# Replacements in an antibody Fv against a MoaD/ThiS family protein

The target is a MoaD/ThiS family protein from the TACK group.

Target sequence: MICVDVRIIGLRRVSEKELYKICVESYNTVSDVIKIIESKLGYRFNLDEIMIVCNDKQVYVEETLPSSCENLVIFPLALGG

Starting Fv, numbered sequentially along each chain: VH: EVKLVESEGGLVQPGSSMKFSCTASGFSIKNDWMAWVRQVPGKGLEWVANINPKGSSTDYLDSLKSRFIISRDNAKNILYLQMSSLKSEDTATYYCARSLGGIGFSYWGQGTTLTVSS VL: DIVMTQSQKFMSTSVGDRVSVTCKASQNIDIYVAWYQQKPGQSPKALIYSASYRASGVPDRFTGSGSGTDFTLTINNVQSEDLAYFCQQPSRKTYTFGGGTKLEIK

Computed backbone of the complex, before any changes:
Amino acid sequence: MICVDVRIIGLRRVSEKELYKICVESYNTVSDVIKIIESKLGYRFNLDEIMIVCNDKQVYVEETLPSSCENLVIFPLALGG
Amino acid sequence: EVKLVESEGGLVQPGSSMKFSCTASGFSIKNDWMAWVRQVPGKGLEWVANINPKGSSTDYLDSLKSRFIISRDNAKNILYLQMSSLKSEDTATYYCARSLGGIGFSYWGQGTTLTVSS
Amino acid sequence: DIVMTQSQKFMSTSVGDRVSVTCKASQNIDIYVAWYQQKPGQSPKALIYSASYRASGVPDRFTGSGSGTDFTLTINNVQSEDLAYFCQQPSRKTYTFGGGTKLEIK
């Protein structure tokens, strides 16, 4: 079982100080963690508009959640141009 | 421990070529955007180039794109910057950096100094 | 290019003080600003992403605020090693940096 603290930045309905502790099995993916957060928020992320960062390193939704990941942060992508 | 270490810099003449390598340890670069940023003496920081995790997409400061090539070798965990037709304005400390694309540069190397002088 | 302006190049302060470093963007960049610290002879170190999120391992005496064009890095309990601070817009090419603010510690 792997537990991560999740923060969400730049979402108007969620305080940046709110911390969600999510625990999953070692075979679960980053996507599985995202789905749990979506369920708790009643909100669906557009995965093309967010960046997911684990301990200051980008991770992708299809990856197995790294066992070393203590903090997972969801940032809004500013892919403007 | 996470480290990014650039290869040794030097003093070169205008028109010369030089290649920097940046060796990562304590993490694998294969899933990260990587970048080069330079710091001109007495001035600020200036972005030079980005490269995506696969190395299939690169982007450059427009004034540099004809002379500078960013590349990576993920198997060796190394980022490169090939510089040609060097000018005095290229004199700077060069940093390799791990990028969180659109968010900032999460880790910076130790830096390596290039001096281009006649 | 988006110009990032740090109007104060130098700020005098003392150990233990509270200091605010300001940064102004030439156009609205929402929350997309990063802050970096650079100590003498060292490379930059990330402090703040997205205006207010502290990077991993950064002490809570560093806080970031602002949106739109006006951004502030607040440093509580200034220490002798707190020397130079740069803002950056990291989202649009050319990912421009501010000119920097150096704290002069008395």

Every structure and every effect on binding described here comes from computation, and none has been measured.

## Round 1: heavy-chain D32T

Heavy-chain D32T, in CDR-H1, ranks far worse than the starting design, which remains the current lead. Asp32 lies against target Lys57 and forms a salt bridge with it. With threonine there, the Fv cannot be placed reliably on the target, which suggests that the starting interface leans on that charge pair.

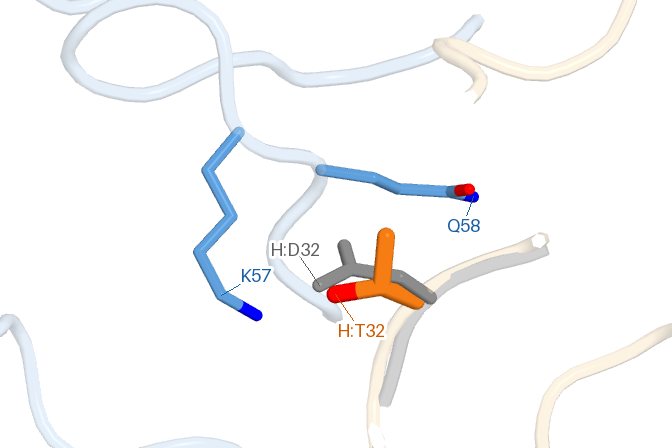
Heavy-chain D32T laid onto the earlier pose, with the old side chain gray, the new one orange, and target Lys57 and Gln58 blue. Dashes in these pictures mark polar contacts in a single prediction; the text follows the consensus of the predictions, so the two can differ.

## Round 2: heavy-chain R98Y

Heavy-chain R98Y, in CDR-H3, ranks far better and becomes the current lead. Arg98 hydrogen-bonds to the backbone of target Asp56 and rests against target Lys57, putting two positive side chains together. Tyrosine keeps the lysine contact and bonds to the backbone of target Gln58 instead, so relief of charge repulsion is a plausible part of the gain.

The surroundings adjust too. Heavy-chain Leu100 reaches target Met51, and heavy-chain Tyr107 engages target Asp56 and the Asn55 backbone. Heavy-chain Asp32 gives up its salt bridge, which this arrangement apparently does not need.

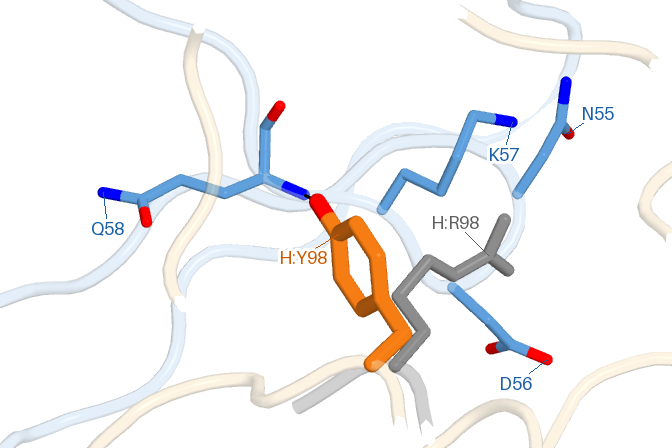
Heavy-chain R98Y beside target Asn55, Asp56, Lys57 and Gln58.

## Round 3: heavy-chain Y98R + L100R + G102L

The CDR-H3 combination Y98R + L100R + G102L ranks far worse and is dropped. In the current lead, heavy-chain Leu100 covers target Met51, Val53 and Asp56 through Gln58, while heavy-chain Gly102 grazes target Leu77. The variant has no dependable pose. Undoing the tyrosine and putting a charge on a partly hydrophobic patch could both hurt, but the three effects cannot be separated.

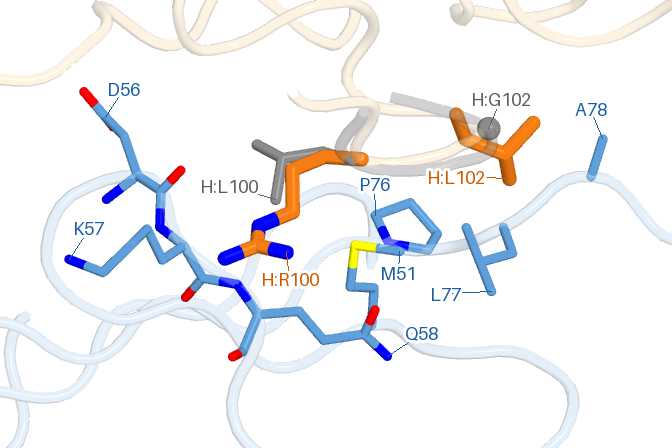
Heavy-chain L100R and G102L laid onto the earlier pose, near target Met51, Asp56 to Gln58, and Pro76 to Ala78.

## Round 4: heavy-chain N31I

With heavy-chain N31I in CDR-H1, the design ranks about the same, and the current lead stands. Asn31 hydrogen-bonds to target Tyr60 through its own backbone, so the bond survives the replacement. Isoleucine adds packing against the tyrosine, to no evident benefit.

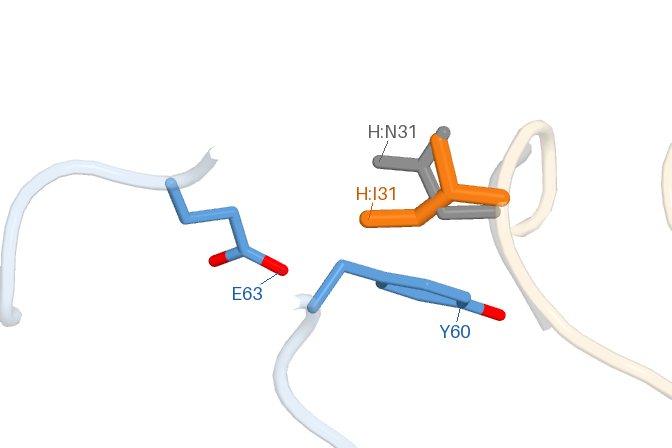
Heavy-chain N31I with target Tyr60 and Glu63.

## Round 5: light-chain S56R

Light-chain S56R, in CDR-L2, leaves the ranking essentially unchanged and is not kept. Serine bonds to target Asp56 through both backbone and side chain. Arginine retains the backbone bond and lies against target Asn55, forming no salt bridge with the aspartate. Light-chain Tyr49 picks up a hydrogen bond to target Asp56, perhaps offsetting the lost one.

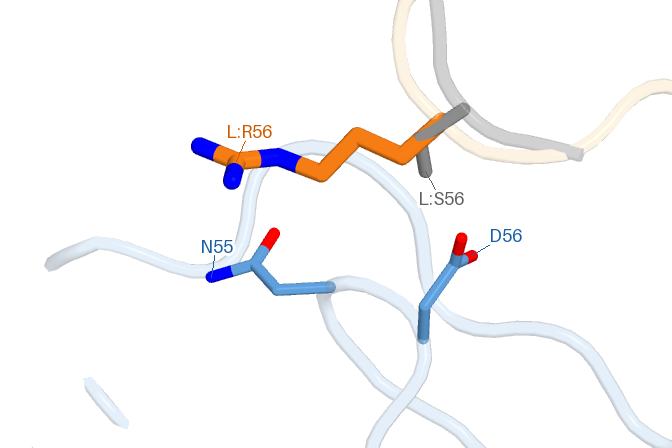
Light-chain S56R next to target Asn55 and Asp56.

## Round 6: heavy-chain G102M

Heavy-chain G102M, in CDR-H3, ranks worse, so glycine stays. Where glycine only brushes target Leu77, methionine packs against both Leu77 and Leu79, and heavy-chain Asn31 gains contact with target Tyr60. However, light-chain Tyr32 loses target Pro76, and light-chain Tyr49 loses target Phe75. The added bulk seems to cost more in light-chain packing than it earns locally.

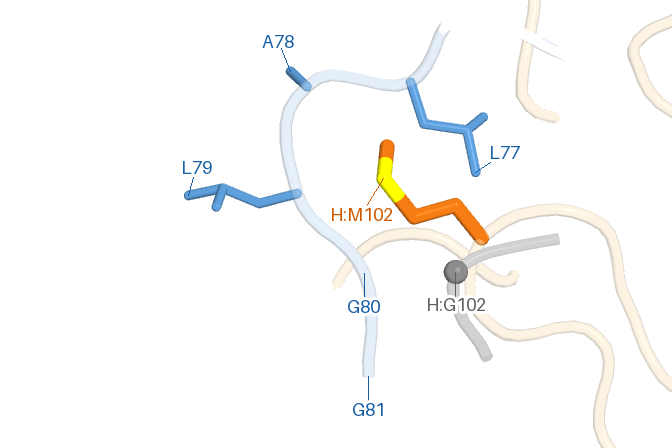
Heavy-chain G102M along the target's tail, Leu77 to Gly81.

## Round 7: heavy-chain F27W

Heavy-chain F27W, in CDR-H1, ranks about level with the current lead and is set aside. Either ring rests against target Lys57, and the larger one finds no additional partner.

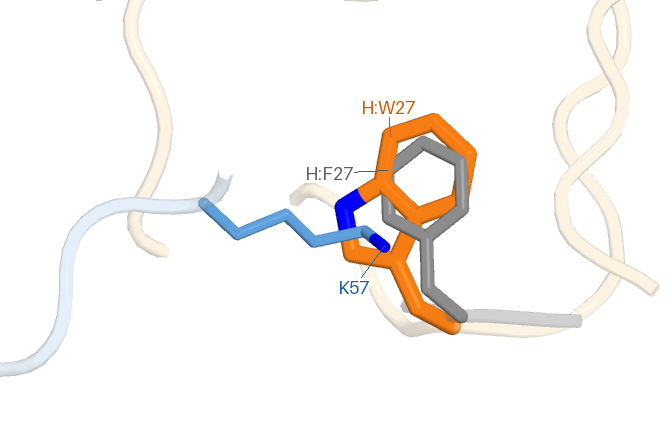
Heavy-chain F27W beside target Lys57.

## Round 8: heavy-chain N31K + Y98R + light-chain Y32F

Together, heavy-chain N31K + Y98R + light-chain Y32F rank far worse, and none is retained. In the current lead, these positions meet target Tyr60, Lys57 and Gln58, and Pro76 through Ala78, respectively. The variant's placement is too uncertain to read new contacts. Round 2 makes the returning arginine a likely culprit, leaving open whether light-chain Tyr32 needs its hydroxyl.

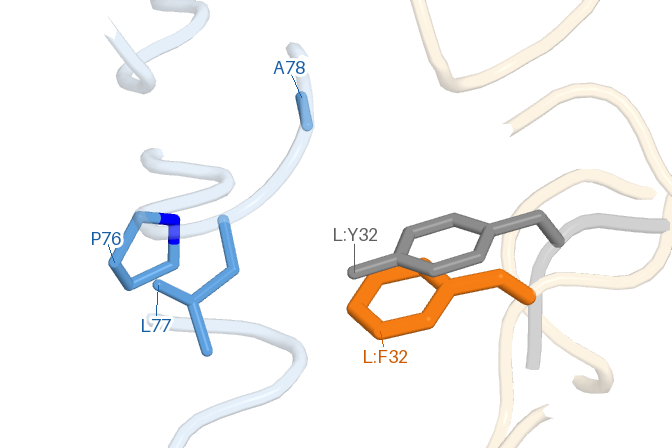
Light-chain Y32F with target Pro76, Leu77 and Ala78.

## Round 9: light-chain S50D

Light-chain S50D, in CDR-L2, ranks far worse and is discarded. The small, neutral serine sits against target Phe75, whereas aspartate yields no trustworthy pose. A carboxylate is costly to strip of water, and an aromatic neighbor probably offers it little in return.

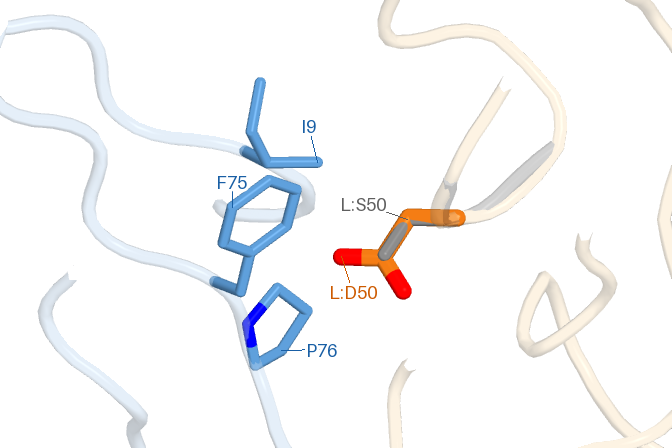
Light-chain S50D laid onto the earlier pose, near target Ile9, Phe75 and Pro76.

## Round 10: heavy-chain Y107W

Heavy-chain Y107W, in CDR-H3, makes no appreciable difference to the ranking, and tyrosine stays. Tryptophan preserves the packing against target Asp56 and Lys57 but loses the hydrogen bond to the Asn55 backbone. Meanwhile, heavy-chain Asp32 regains its salt bridge to target Lys57 and bonds to target Tyr60, so the changes may cancel.

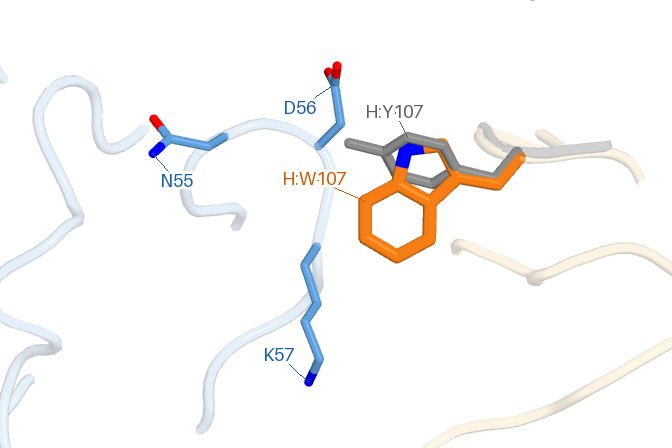
Heavy-chain Y107W beside target Asn55, Asp56 and Lys57.

## Round 11: light-chain Y53A

With light-chain Y53A in CDR-L2, the design ranks better and takes over as the current lead. Tyrosine spreads across target Arg7, Ile9, Val73 and Phe75, while alanine touches only Ile9 and Phe75. Light-chain Tyr49 also gains a hydrogen bond to target Asp56, though that bond appears in round 5 without a net improvement. The smaller residue may let the loop seat more comfortably, but the contacts alone do not explain the gain.

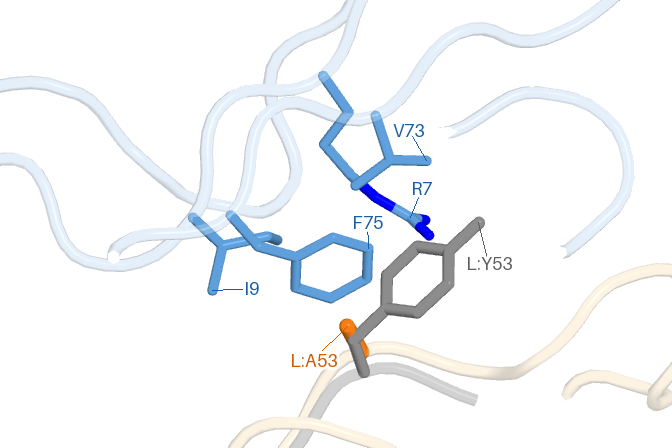
Light-chain Y53A facing target Arg7, Ile9, Val73 and Phe75.

## Round 12: heavy-chain D32L + light-chain Y32L + A55N

Heavy-chain D32L + light-chain Y32L + A55N ranks far worse, leaving the current lead in place. No convincing pose emerges. Beforehand, heavy-chain Asp32 only skims target Gln58 and Tyr60, and light-chain Ala55 hardly reaches target Asp56. Light-chain Tyr32 lies along target Pro76 through Ala78, so losing its ring is the most obvious suspect, although this round does not isolate it.

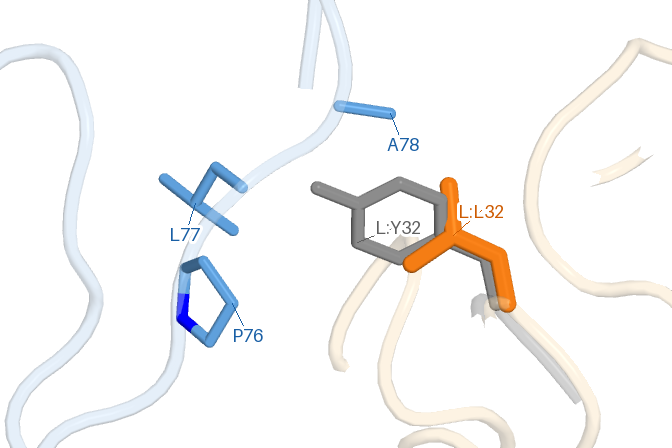
Light-chain Y32L laid onto the earlier pose, with target Pro76, Leu77 and Ala78.

## Round 13: heavy-chain Y98K

Heavy-chain Y98K ranks far worse and is not carried forward. Tyrosine packs against target Lys57 and bonds to the Gln58 backbone, while the lysine variant cannot be positioned with confidence. Both arginine and lysine now rank well below tyrosine here, which supports the idea that positive charge is unwelcome beside target Lys57.

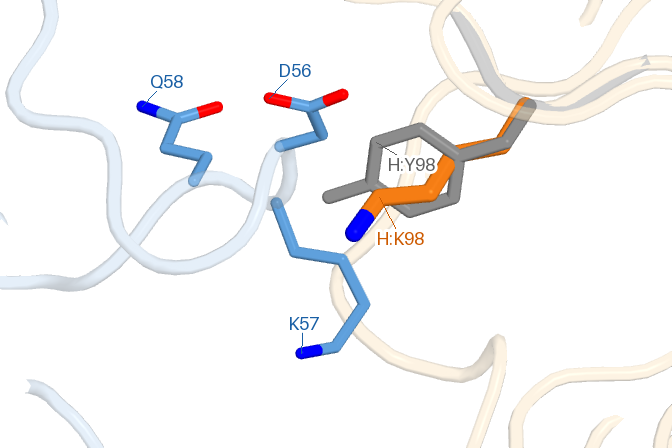
Heavy-chain Y98K laid onto the earlier pose, beside target Asp56, Lys57 and Gln58.

## Round 14: light-chain Y32I

On its own, light-chain Y32I in CDR-L1 ranks far worse, so the tyrosine remains. Its contacts with target Pro76, Leu77 and Ala78 disappear, and isoleucine meets target Leu79 instead. Heavy-chain Ile103 also loses target Leu77, and light-chain Tyr49 loses its bond to target Asp56. Hydrophobicity alone seems insufficient: the broad ring may hold the target's tail where both chains can reach it.

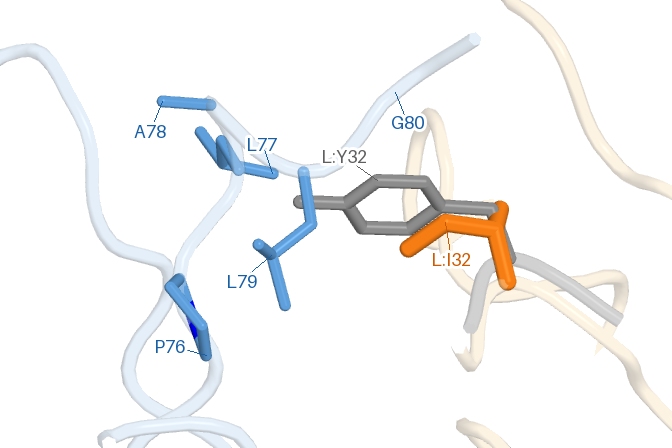
Light-chain Y32I along target Pro76 to Gly80.

## Round 15: heavy-chain N31I + D32P + G101K

Heavy-chain N31I + D32P + G101K, spanning CDR-H1 and CDR-H3, ranks better, and all three enter the current lead. Ile31 keeps the backbone bond and packing that Asn31 by now makes with target Tyr60. Pro32 grazes target Gln58, where aspartate grazed both Gln58 and Tyr60. Lys101 adds target Gly81 to glycine's marginal contacts with target Met51 and Leu77. Heavy-chain Phe27 and Tyr107 both come away from target Lys57.

These contacts do not account for the improvement. N31I alone is neutral in an earlier background, and proline might stiffen CDR-H1, but no single replacement can take the credit.

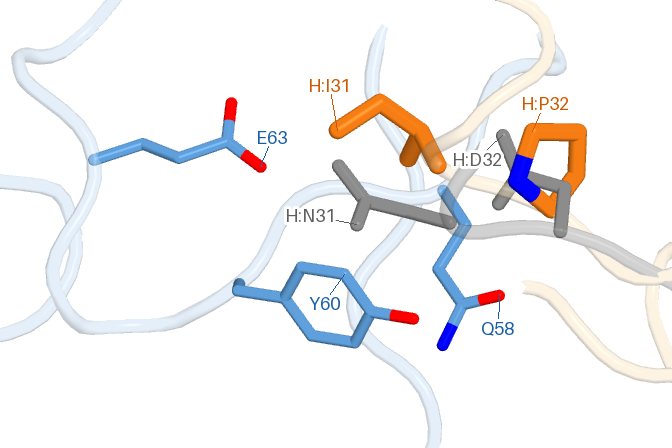
Heavy-chain N31I and D32P near target Gln58, Tyr60 and Glu63.

## Round 16: heavy-chain S106K

Heavy-chain S106K, in CDR-H3, ranks far worse and is dropped. Serine tucks against target Asp56 and hydrogen-bonds to its backbone. Lysine might look like a partner for that aspartate, yet it leaves the complex without a reliable pose. The site probably needs a short hydrogen-bonding group and lacks room for a long side chain.

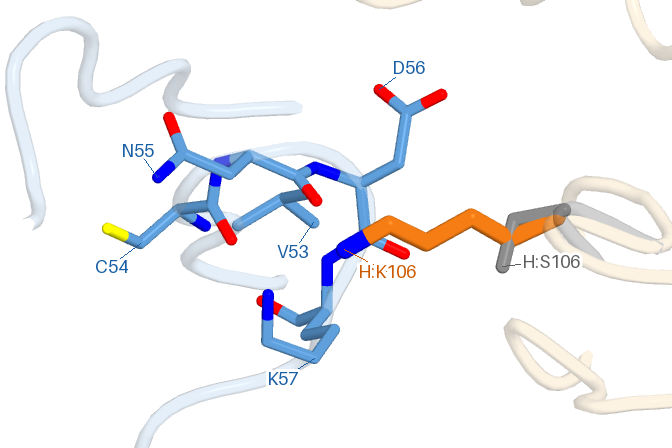
Heavy-chain S106K laid onto the earlier pose, beside target Val53 to Lys57.

## Round 17: heavy-chain I31N + K101G + I103L

With heavy-chain I31N + K101G + I103L, the design ranks far worse, and the current lead holds. Asn31 retains the contacts with target Tyr60, while Gly101 brushes only target Gly80. In CDR-H3, Ile103 spans target Phe75 and Leu77, but leucine keeps only Phe75.

The whole pose shifts. Heavy-chain Leu100 loses target Met51 and Gln58, and light-chain Tyr32 trades target Pro76 for Leu79. Altered branching at heavy-chain position 103 could be responsible, but so could undoing part of round 15.

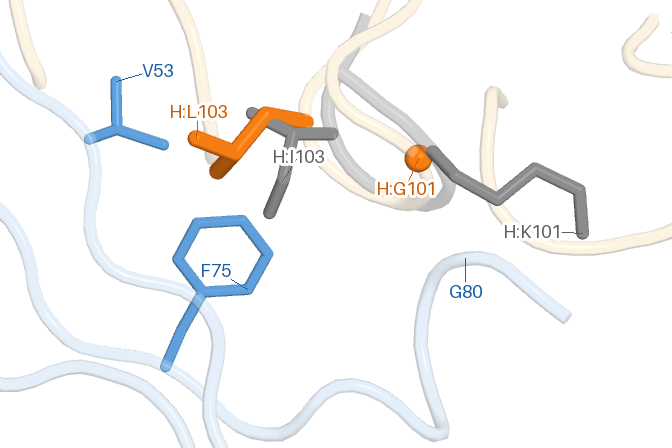
Heavy-chain I103L and K101G, with the old binder laid onto the new pose, near target Val53, Phe75 and Gly80.

## Round 18: heavy-chain L100I

Heavy-chain L100I, in CDR-H3, ranks worse, and leucine is retained. Isoleucine still meets target Met51, Val53 and Asp56 but no longer reaches Lys57 or Gln58. A new contact between heavy-chain Ile103 and target Met51 does not make up the difference. Branching closer to the backbone appears to fit this patch less well.

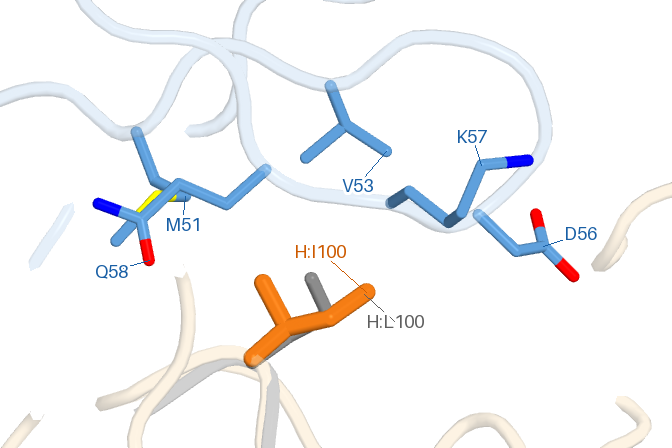
Heavy-chain L100I with target Met51, Val53, Asp56, Lys57 and Gln58.

## The final design and what the target wants

The best design is the one from round 15, carrying heavy-chain N31I + D32P + R98Y + G101K and light-chain Y53A. It ranks far better than the start, and its interface is predicted with confidence.

Final sequence: VH: EVKLVESEGGLVQPGSSMKFSCTASGFSIKIPWMAWVRQVPGKGLEWVANINPKGSSTDYLDSLKSRFIISRDNAKNILYLQMSSLKSEDTATYYCAYSLKGIGFSYWGQGTTLTVSS VL: DIVMTQSQKFMSTSVGDRVSVTCKASQNIDIYVAWYQQKPGQSPKALIYSASARASGVPDRFTGSGSGTDFTLTINNVQSEDLAYFCQQPSRKTYTFGGGTKLEIK

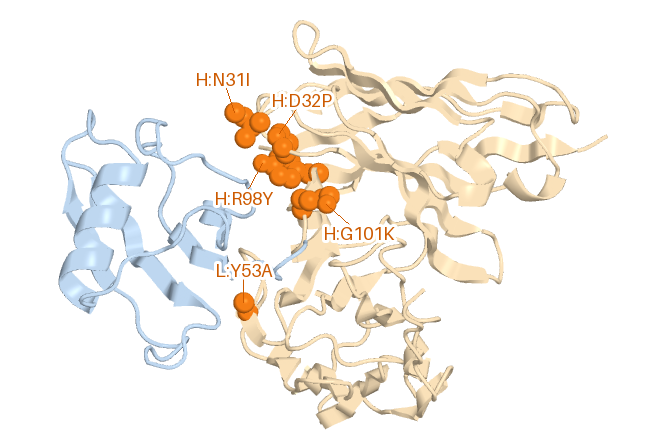
The final complex, with the target pale blue, the binder pale orange, and side chains that differ from the start as orange spheres.

The predictions favor a binder that holds two stretches of the target at once. Around target Asn55 to Gln58, they favor neutral side chains that pack closely and hydrogen-bond to the backbone: tyrosine at heavy-chain 98, a small serine at 106, and tyrosine at 107, where tryptophan does about as well without the bond. Leucine at heavy-chain 100 links this loop to target Met51 and Val53, and is preferred to isoleucine. Light-chain Tyr49 and the backbone of light-chain Ser56 add hydrogen bonds to target Asp56.

Along target Phe75 to Ala78, the predictions favor the aromatic ring of light-chain Tyr32, with small, uncharged residues at light-chain 50 and 53 facing target Phe75. Heavy-chain Ile103 bridges target Phe75 and Leu77, although its contribution is never tested alone.

The replacements to avoid, by these predictions, are a positive charge at heavy-chain 98, lysine at heavy-chain 106, aspartate at light-chain 50, an aliphatic residue at light-chain 32, and bulk at heavy-chain 102. Larger side chains at heavy-chain 27 or light-chain 56 bring no predicted gain in binding. Against this target, suitable shape and charge appear to matter more than added contact.